Mutations in a minibinder against TnpV

The target is the TnpV protein from Eubacteriales.

Target sequence: MKEEIKQIWCEEDKMFYPEIKEENGRRYRLDPQTFVYLEELSLGLTDEEQELMSKPIGFFGRKWQEFMEENYPLDIPGLKGRMLWELIPRQIDKEAEEMAWNLEQEYAKNNPRPHTFLEIAQWEKMKSLEVNHRVMTEIVLKQRG

Starting binder: MFIRLRALDREGNPEEVAAWYDAERDRLYDYDTGRPVDDLPPRLRAALERVARREAERRARAR

Here is the predicted structure of the unmutated complex.
Amino acid sequence: MKEEIKQIWCEEDKMFYPEIKEENGRRYRLDPQTFVYLEELSLGLTDEEQELMSKPIGFFGRKWQEFMEENYPLDIPGLKGRMLWELIPRQIDKEAEEMAWNLEQEYAKNNPRPHTFLEIAQWEKMKSLEVNHRVMTEIVLKQRG
Amino acid sequence: MFIRLRALDREGNPEEVAAWYDAERDRLYDYDTGRPVDDLPPRLRAALERVARREAERRARAR
């Protein structure tokens, strides 16, 4: 039995339209009330992924995008086609922030916070440098997709 | 709720729309500007609204 594409009648246009249409390697489905061909790019996102998409891309996520642009530029079109170019940097932001929080707690445990303004400023700077370096090397500067 | 669609124009060229759907108000906002989605072709706007409502209802049932 041959595959048949369902035909949908459009009263306004007085003609049939195929329910499924392929264009440039993508499948589109006809919306029967508006007769617009659609591909839902956000279809299948979990609630967690939806929450991530409600936030802008942060520092670590943007650094990952820069890393990919410099080192793996040929991967990027495929990631964009699957919404991963927008989603992955937000996942990285979440992972990086969680790791950074844990590392900051460990730093404070191993390096007690000092009492003077100058010492506090130096302490915060050294903490940030150490934490960011660890997060960058362990989470951010990696190929994903 | 984030919604992104790709639609075909009459020449077969894709056009992408990204929107935030507020299910409480039944309103769509442009994802990048935060302003109401009012400048779209009427058929595309209607299709986006249908998809957003359907997806919001589906997620509400699954909880």

All structures, and all effects of mutations on binding, are computed rather than measured.

With the starting binder as the reference, what does F2N/R63H do?

Prediction: The mutant is predicted to bind far worse. In the reference, F2 on the binder's first strand rests against target S42, M53 and M83, while the terminal R63 forms a salt bridge with target D47. The mutant cannot be placed reliably, so its contacts are unknown. Polar asparagine probably suits the methionines poorly, and histidine is unlikely to keep the salt bridge.

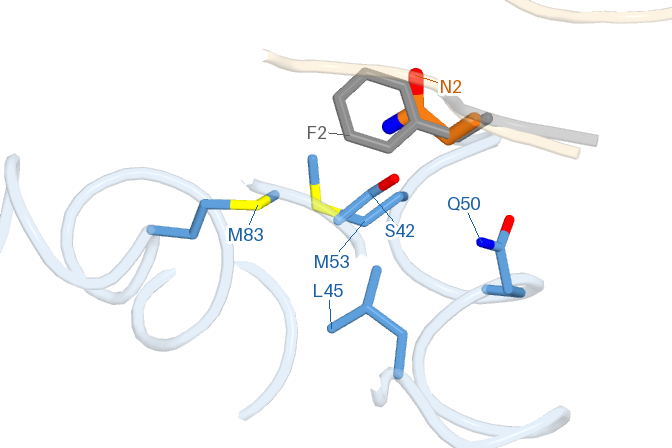
F2N near target S42, M53 and M83, with the old side chain gray, the new one orange and target residues blue. The close-ups each come from a single predicted structure, whose polar contacts are dashed; the text follows the consensus of the predictions, so the two can differ.

How does R6K/E16M affect binding?

Prediction: Predicted binding is reduced. Binder R6, on the first strand, lies against target R26, Y28 and L41 and holds target E39 through both backbone pairing and a salt bridge. Binder E16, on the second strand, also touches target L41. No dependable model of the new complex emerges. Lysine keeps the charge, so arginine's flat tip may matter, but E16M could equally be responsible.

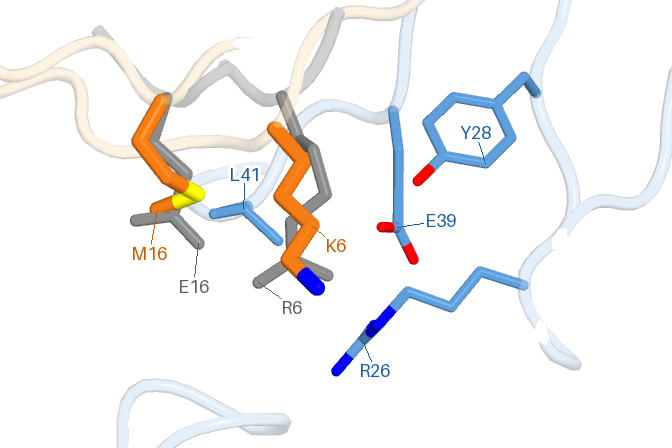
R6K/E16M with target R26, Y28, E39 and L41.

What follows from M1N/R50N/V51H?

Prediction: This mutant is predicted to bind worse. On the binder's helix, R50 makes a salt bridge with target D31 and a hydrogen bond with Q33, and V51 sits against target E40. Binder M1 only grazes target Q50. The new contacts are uncertain, but a short, neutral asparagine cannot replace the salt bridge, and histidine may crowd the space that valine fills.

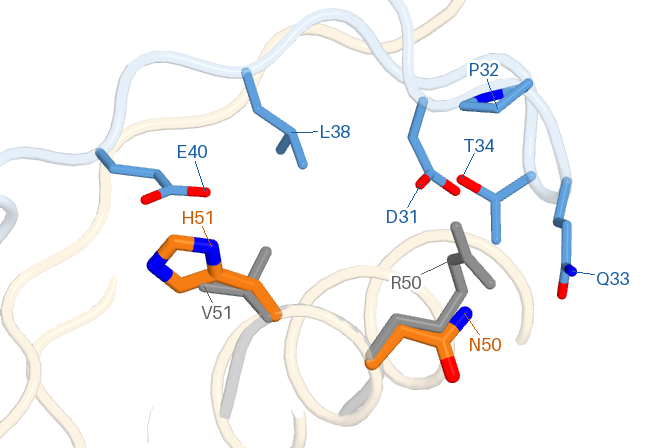
R50N/V51H with target D31, Q33, L38 and E40.

How does I3V/R50H compare with the reference?

Prediction: Predicted binding is improved, and this mutant becomes the reference. Binder H50 lies against target D31 and Q33 and hydrogen bonds to both, so this polar patch stays engaged without the salt bridge. Binder V3, like the isoleucine before it, hardly reaches target S42, but its neighbor F2 gains contact with target L45. The benefit could come from either the helix or a better seated strand.

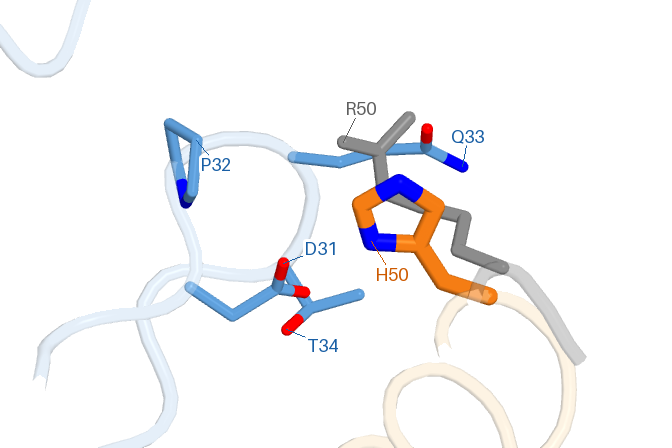
R50H with target D31, P32, Q33 and T34.

What is the effect of M1T/W20A?

Prediction: Predicted binding is greatly reduced. W20, on the binder's second strand, covers target M53 and S54, whereas binder M1 has little contact with the target. The mutant has no trustworthy bound arrangement. Trading a broad indole ring for a methyl group is the likelier cause, although the two mutations are not separated.

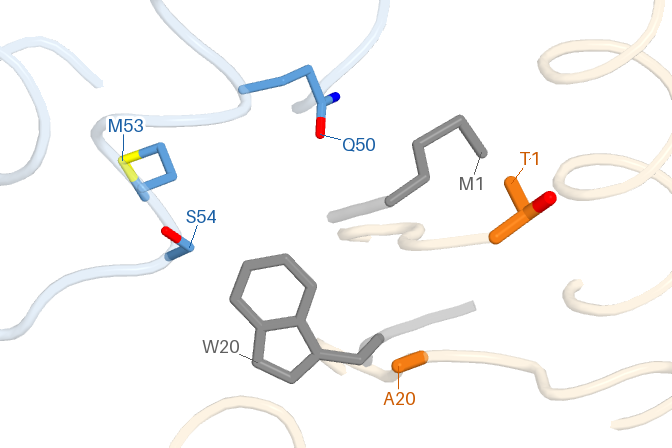
M1T/W20A with target Q50, M53 and S54.

How does Y31L/A46R/H50R fare?

Prediction: It is predicted to bind much worse. In a binder loop, Y31 leans on target M53 and hydrogen bonds to that residue's backbone and to target R90. Leucine's side chain can make neither bond. On the helix, A46 just brushes target T34, and H50 bonds to target D31 and Q33. Two long arginines might fit awkwardly here, but the mutant's placement is too uncertain to tell.

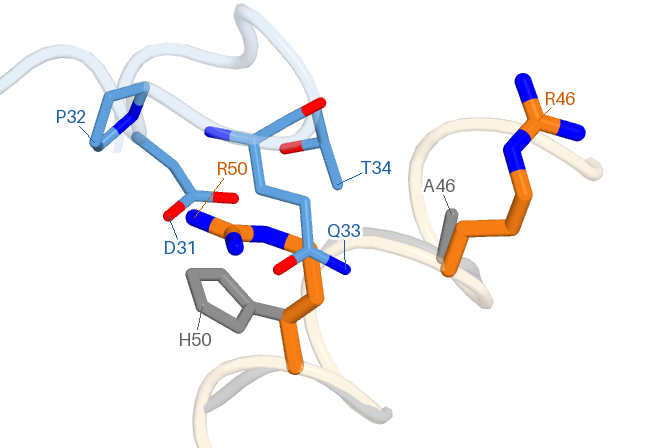
A46R/H50R with target D31, P32, Q33 and T34.

What about Y31L/H50R, leaving A46 in place?

Prediction: Again, predicted binding is greatly reduced, so A46R is not needed for the loss. The new contacts cannot be established. Since arginine at binder position 50 engages target D31 and Q33 in the starting design, suspicion falls on the loss of the tyrosine's bonds to target M53 and R90, at least in this reference.

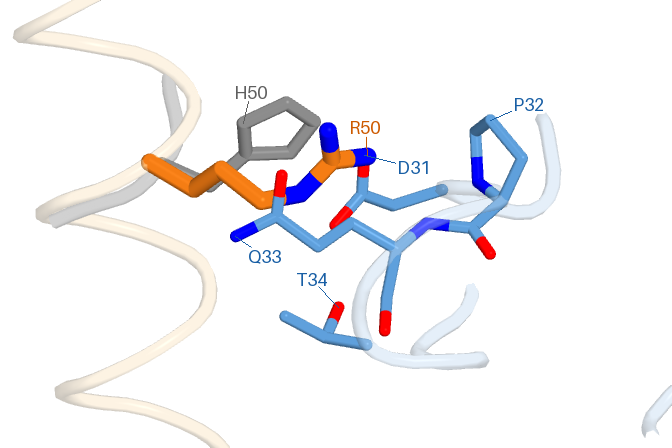
H50R with target D31, P32, Q33 and T34.

What happens with F2M/L5V/R6Y?

Prediction: The mutant is predicted to bind far worse. All three mutations lie on the binder's first strand. F2 nestles among target S42, L45, M53 and M83, L5 meets target E40, and R6 pairs with target E39. Modelling gives no reliable complex for the mutant. Removing the ring from the hydrophobic patch and the positive charge from beside target E39 plausibly loosens two anchors at once.

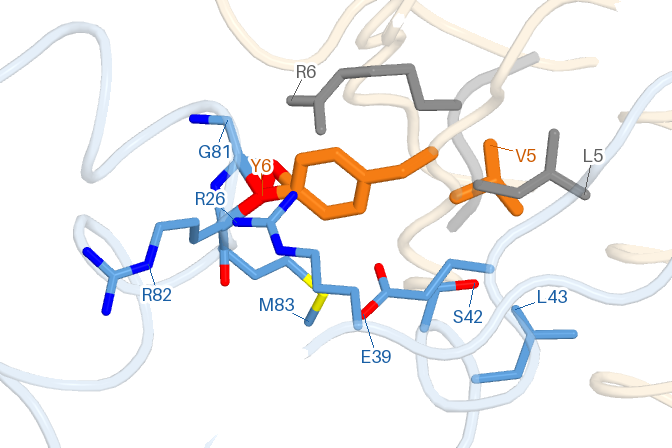
L5V/R6Y with target R26, E39, S42, L43 and M83.

How does binding respond to R4Y/Y31L/E55Q?

Prediction: This mutant is predicted to bind better and becomes the reference. Binder R4 had made backbone hydrogen bonds with target L41 and S42. Now the binder shifts, and Y4 takes over the site F2 held, against target S42, L45, M53 and M83, with a backbone hydrogen bond to Q50. Binder F2 moves to target E51, and binder R6 adds contacts with target E39 and S42.

Binder L31 loses the tyrosine's hydrogen bonds and only skims target S54, while helix position 55 has marginal contact before and after. The aromatic ring at position 4 and the rearranged strand may compensate for Y31L, though no mutation is tested alone.

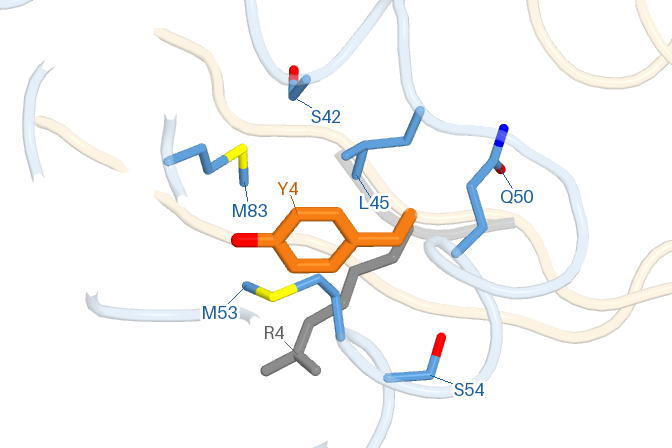
R4Y with target S42, L45, Q50, M53 and M83.

What does F2L/A7N/L8M do?

Prediction: Predicted binding is sharply reduced. Along the binder's first strand, F2 touches target E51 and S54, A7 sits loosely near target V36 and L38, and L8 rests on target Y28 and Y37, pairing with the latter's backbone. Where the mutant would sit is unclear. A polar asparagine among hydrophobic neighbors, or a more flexible methionine against the tyrosines, could disturb the strand pairing.

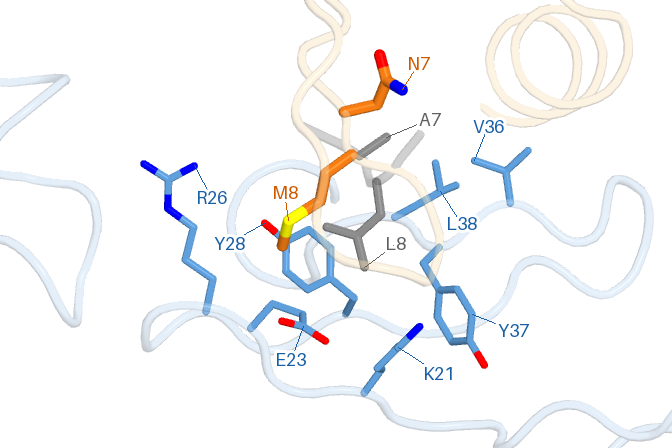
A7N/L8M with target Y28, V36, Y37 and L38.

How does E15H/H50R compare?

Prediction: Predicted binding is improved, and both mutations pass into the reference. Binder R50 replaces histidine's hydrogen bond to target D31 with a salt bridge and keeps the bond to Q33. Position 15, on the second strand, has no lasting target contact in either form. Elsewhere, binder L5, A7 and R10 gain contacts with target S42, L38 and D13, respectively, while some others lapse, including the salt bridge from binder R43 to target D13.

Swaps at position 50 have now accompanied gains in both directions, so the preference may depend on context, or the partner mutations may be responsible.

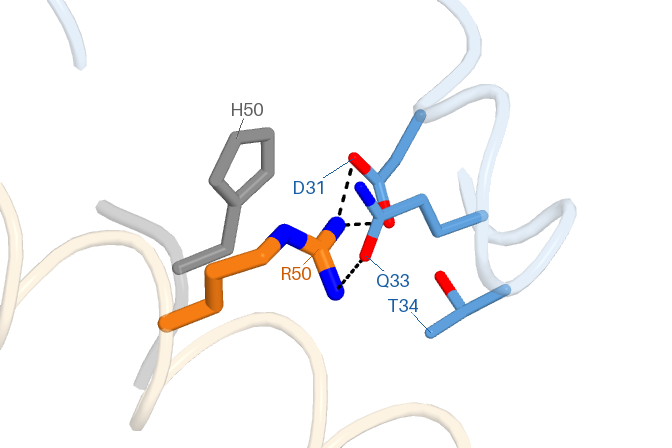
H50R with target D31, Q33 and T34.

What is the result of R6E/L31I?

Prediction: The mutant is predicted to bind much worse. Binder E6 gains a salt bridge with target R26 and a hydrogen bond with Y28, but puts a negative charge beside target E39, arginine's former partner. Binder I31 gives up leucine's contact with target S54 and scarcely reaches M53. The binder shifts, with its F2 returning to target M53 and M83 and its Y4 leaving target S42. Repulsion and the displaced strand may outweigh the new bonds.

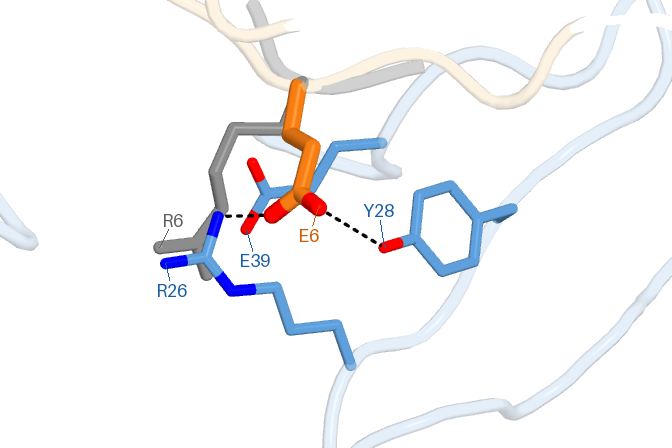
R6E with target R26, Y28 and E39.

How does E16T/L31T affect binding?

Prediction: Predicted binding is essentially unchanged, and the reference stays. Binder position 16 goes from a glancing contact with target M53 to no steady contact, and T31 touches target S54 more lightly than leucine does. Binder A18 picks up contact with that serine. Both mutated positions appear peripheral in this arrangement, which may explain why small polar side chains are tolerated.

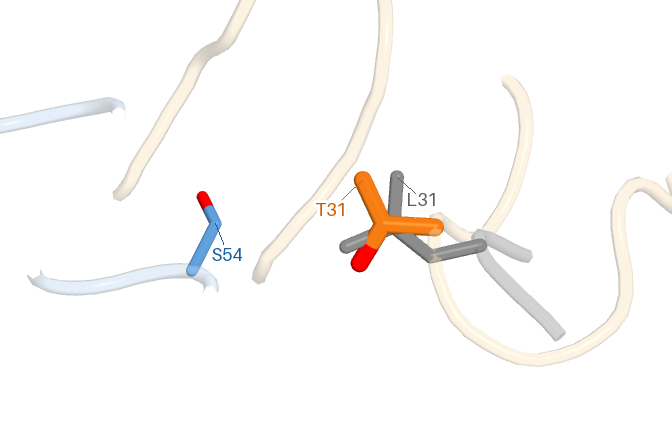
L31T with target S54.

What follows from F2N/A7R/R59L?

Prediction: Predicted binding is greatly reduced. In the reference, binder F2 lies on target E51 and S54, A7 fits against target L38, and the helix residue R59 forms a salt bridge with target D47. The mutant's contacts remain unresolved. Leucine cannot supply that charge pair, asparagine offers less surface than phenylalanine, and arginine may be too bulky for position 7.

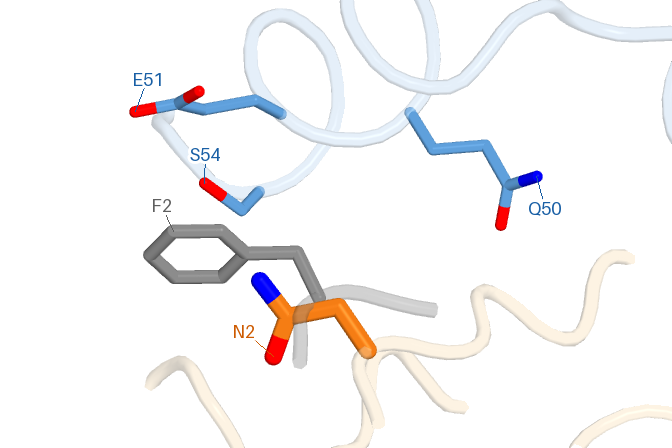
F2N with target Q50, E51 and S54.

How does Y4G/R50A fare?

Prediction: It is predicted to bind far worse. Binder G4 forms a backbone hydrogen bond with target L43 but has no side chain to cover target L45, M53 and M83. The binder shifts, and its F2 moves back onto target M53. Binder A50 loses the bonds to target D31 and Q33 and merely brushes T34. Stripping side chains from both strand and helix probably explains the loss, in unknown shares.

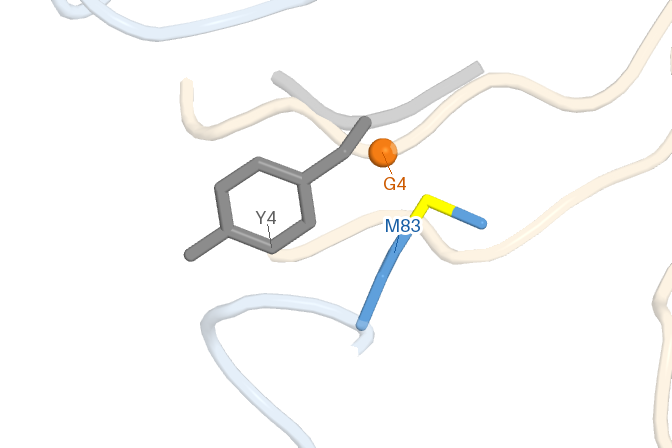
Y4G with target M83.

What happens with F2L/R10N/R43M?

Prediction: Predicted binding is about the same, so the reference is kept. Binder L2 touches target E51 and S54 as phenylalanine does, suggesting that a ring is dispensable there. In a binder loop, N10 loses arginine's salt bridge with target D13 but hydrogen bonds to the backbone of target T34 and F35. On the helix, M43 exchanges a salt bridge with target E12 for contact with T34. These gains and losses may roughly cancel.

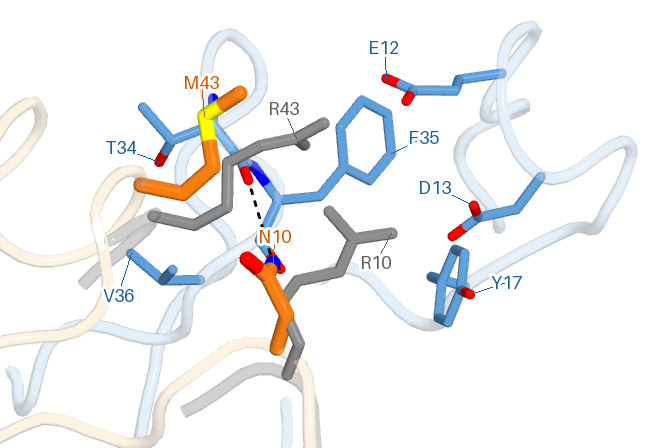
R10N/R43M with target E12, D13, T34 and F35.

The best design overall is the one produced by E15H/H50R. It differs from the start by I3V/R4Y/E15H/Y31L/E55Q, with the original R50 restored, and is predicted to bind far better than the starting binder.

Final binder: MFVYLRALDREGNPHEVAAWYDAERDRLYDLDTGRPVDDLPPRLRAALERVARRQAERRARAR

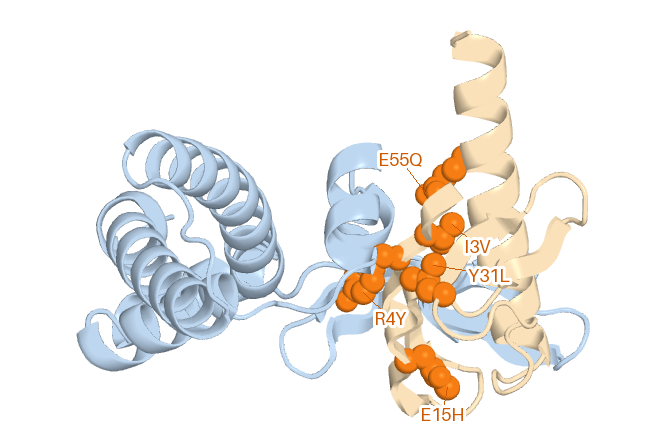
The final complex, with the target pale blue, the binder pale orange and side chains that differ from the start as orange spheres.

The predictions favor a binder whose first strand pairs with the backbone of target Y37 and E39 and sets an aromatic ring against target L45, M53 and M83. In the best design that ring is Y4, followed by hydrophobic L5, positive R6 facing target E39, small A7, and L8 against target Y28 and Y37. On the helix, they favor arginine or histidine at position 50 to bond with target D31 and Q33, and appear to favor a positive residue at 59 facing target D47.

With Y4 in place, the models tolerate leucine at binder position 2, threonine at 16 and 31, asparagine at 10 and methionine at 43. They disfavor mutants that remove the ring from the methionine patch, put a negative charge at 6, place a larger polar residue at 7 or cut position 50 down to alanine. Each of these preferences is inferred from mutations made in combination.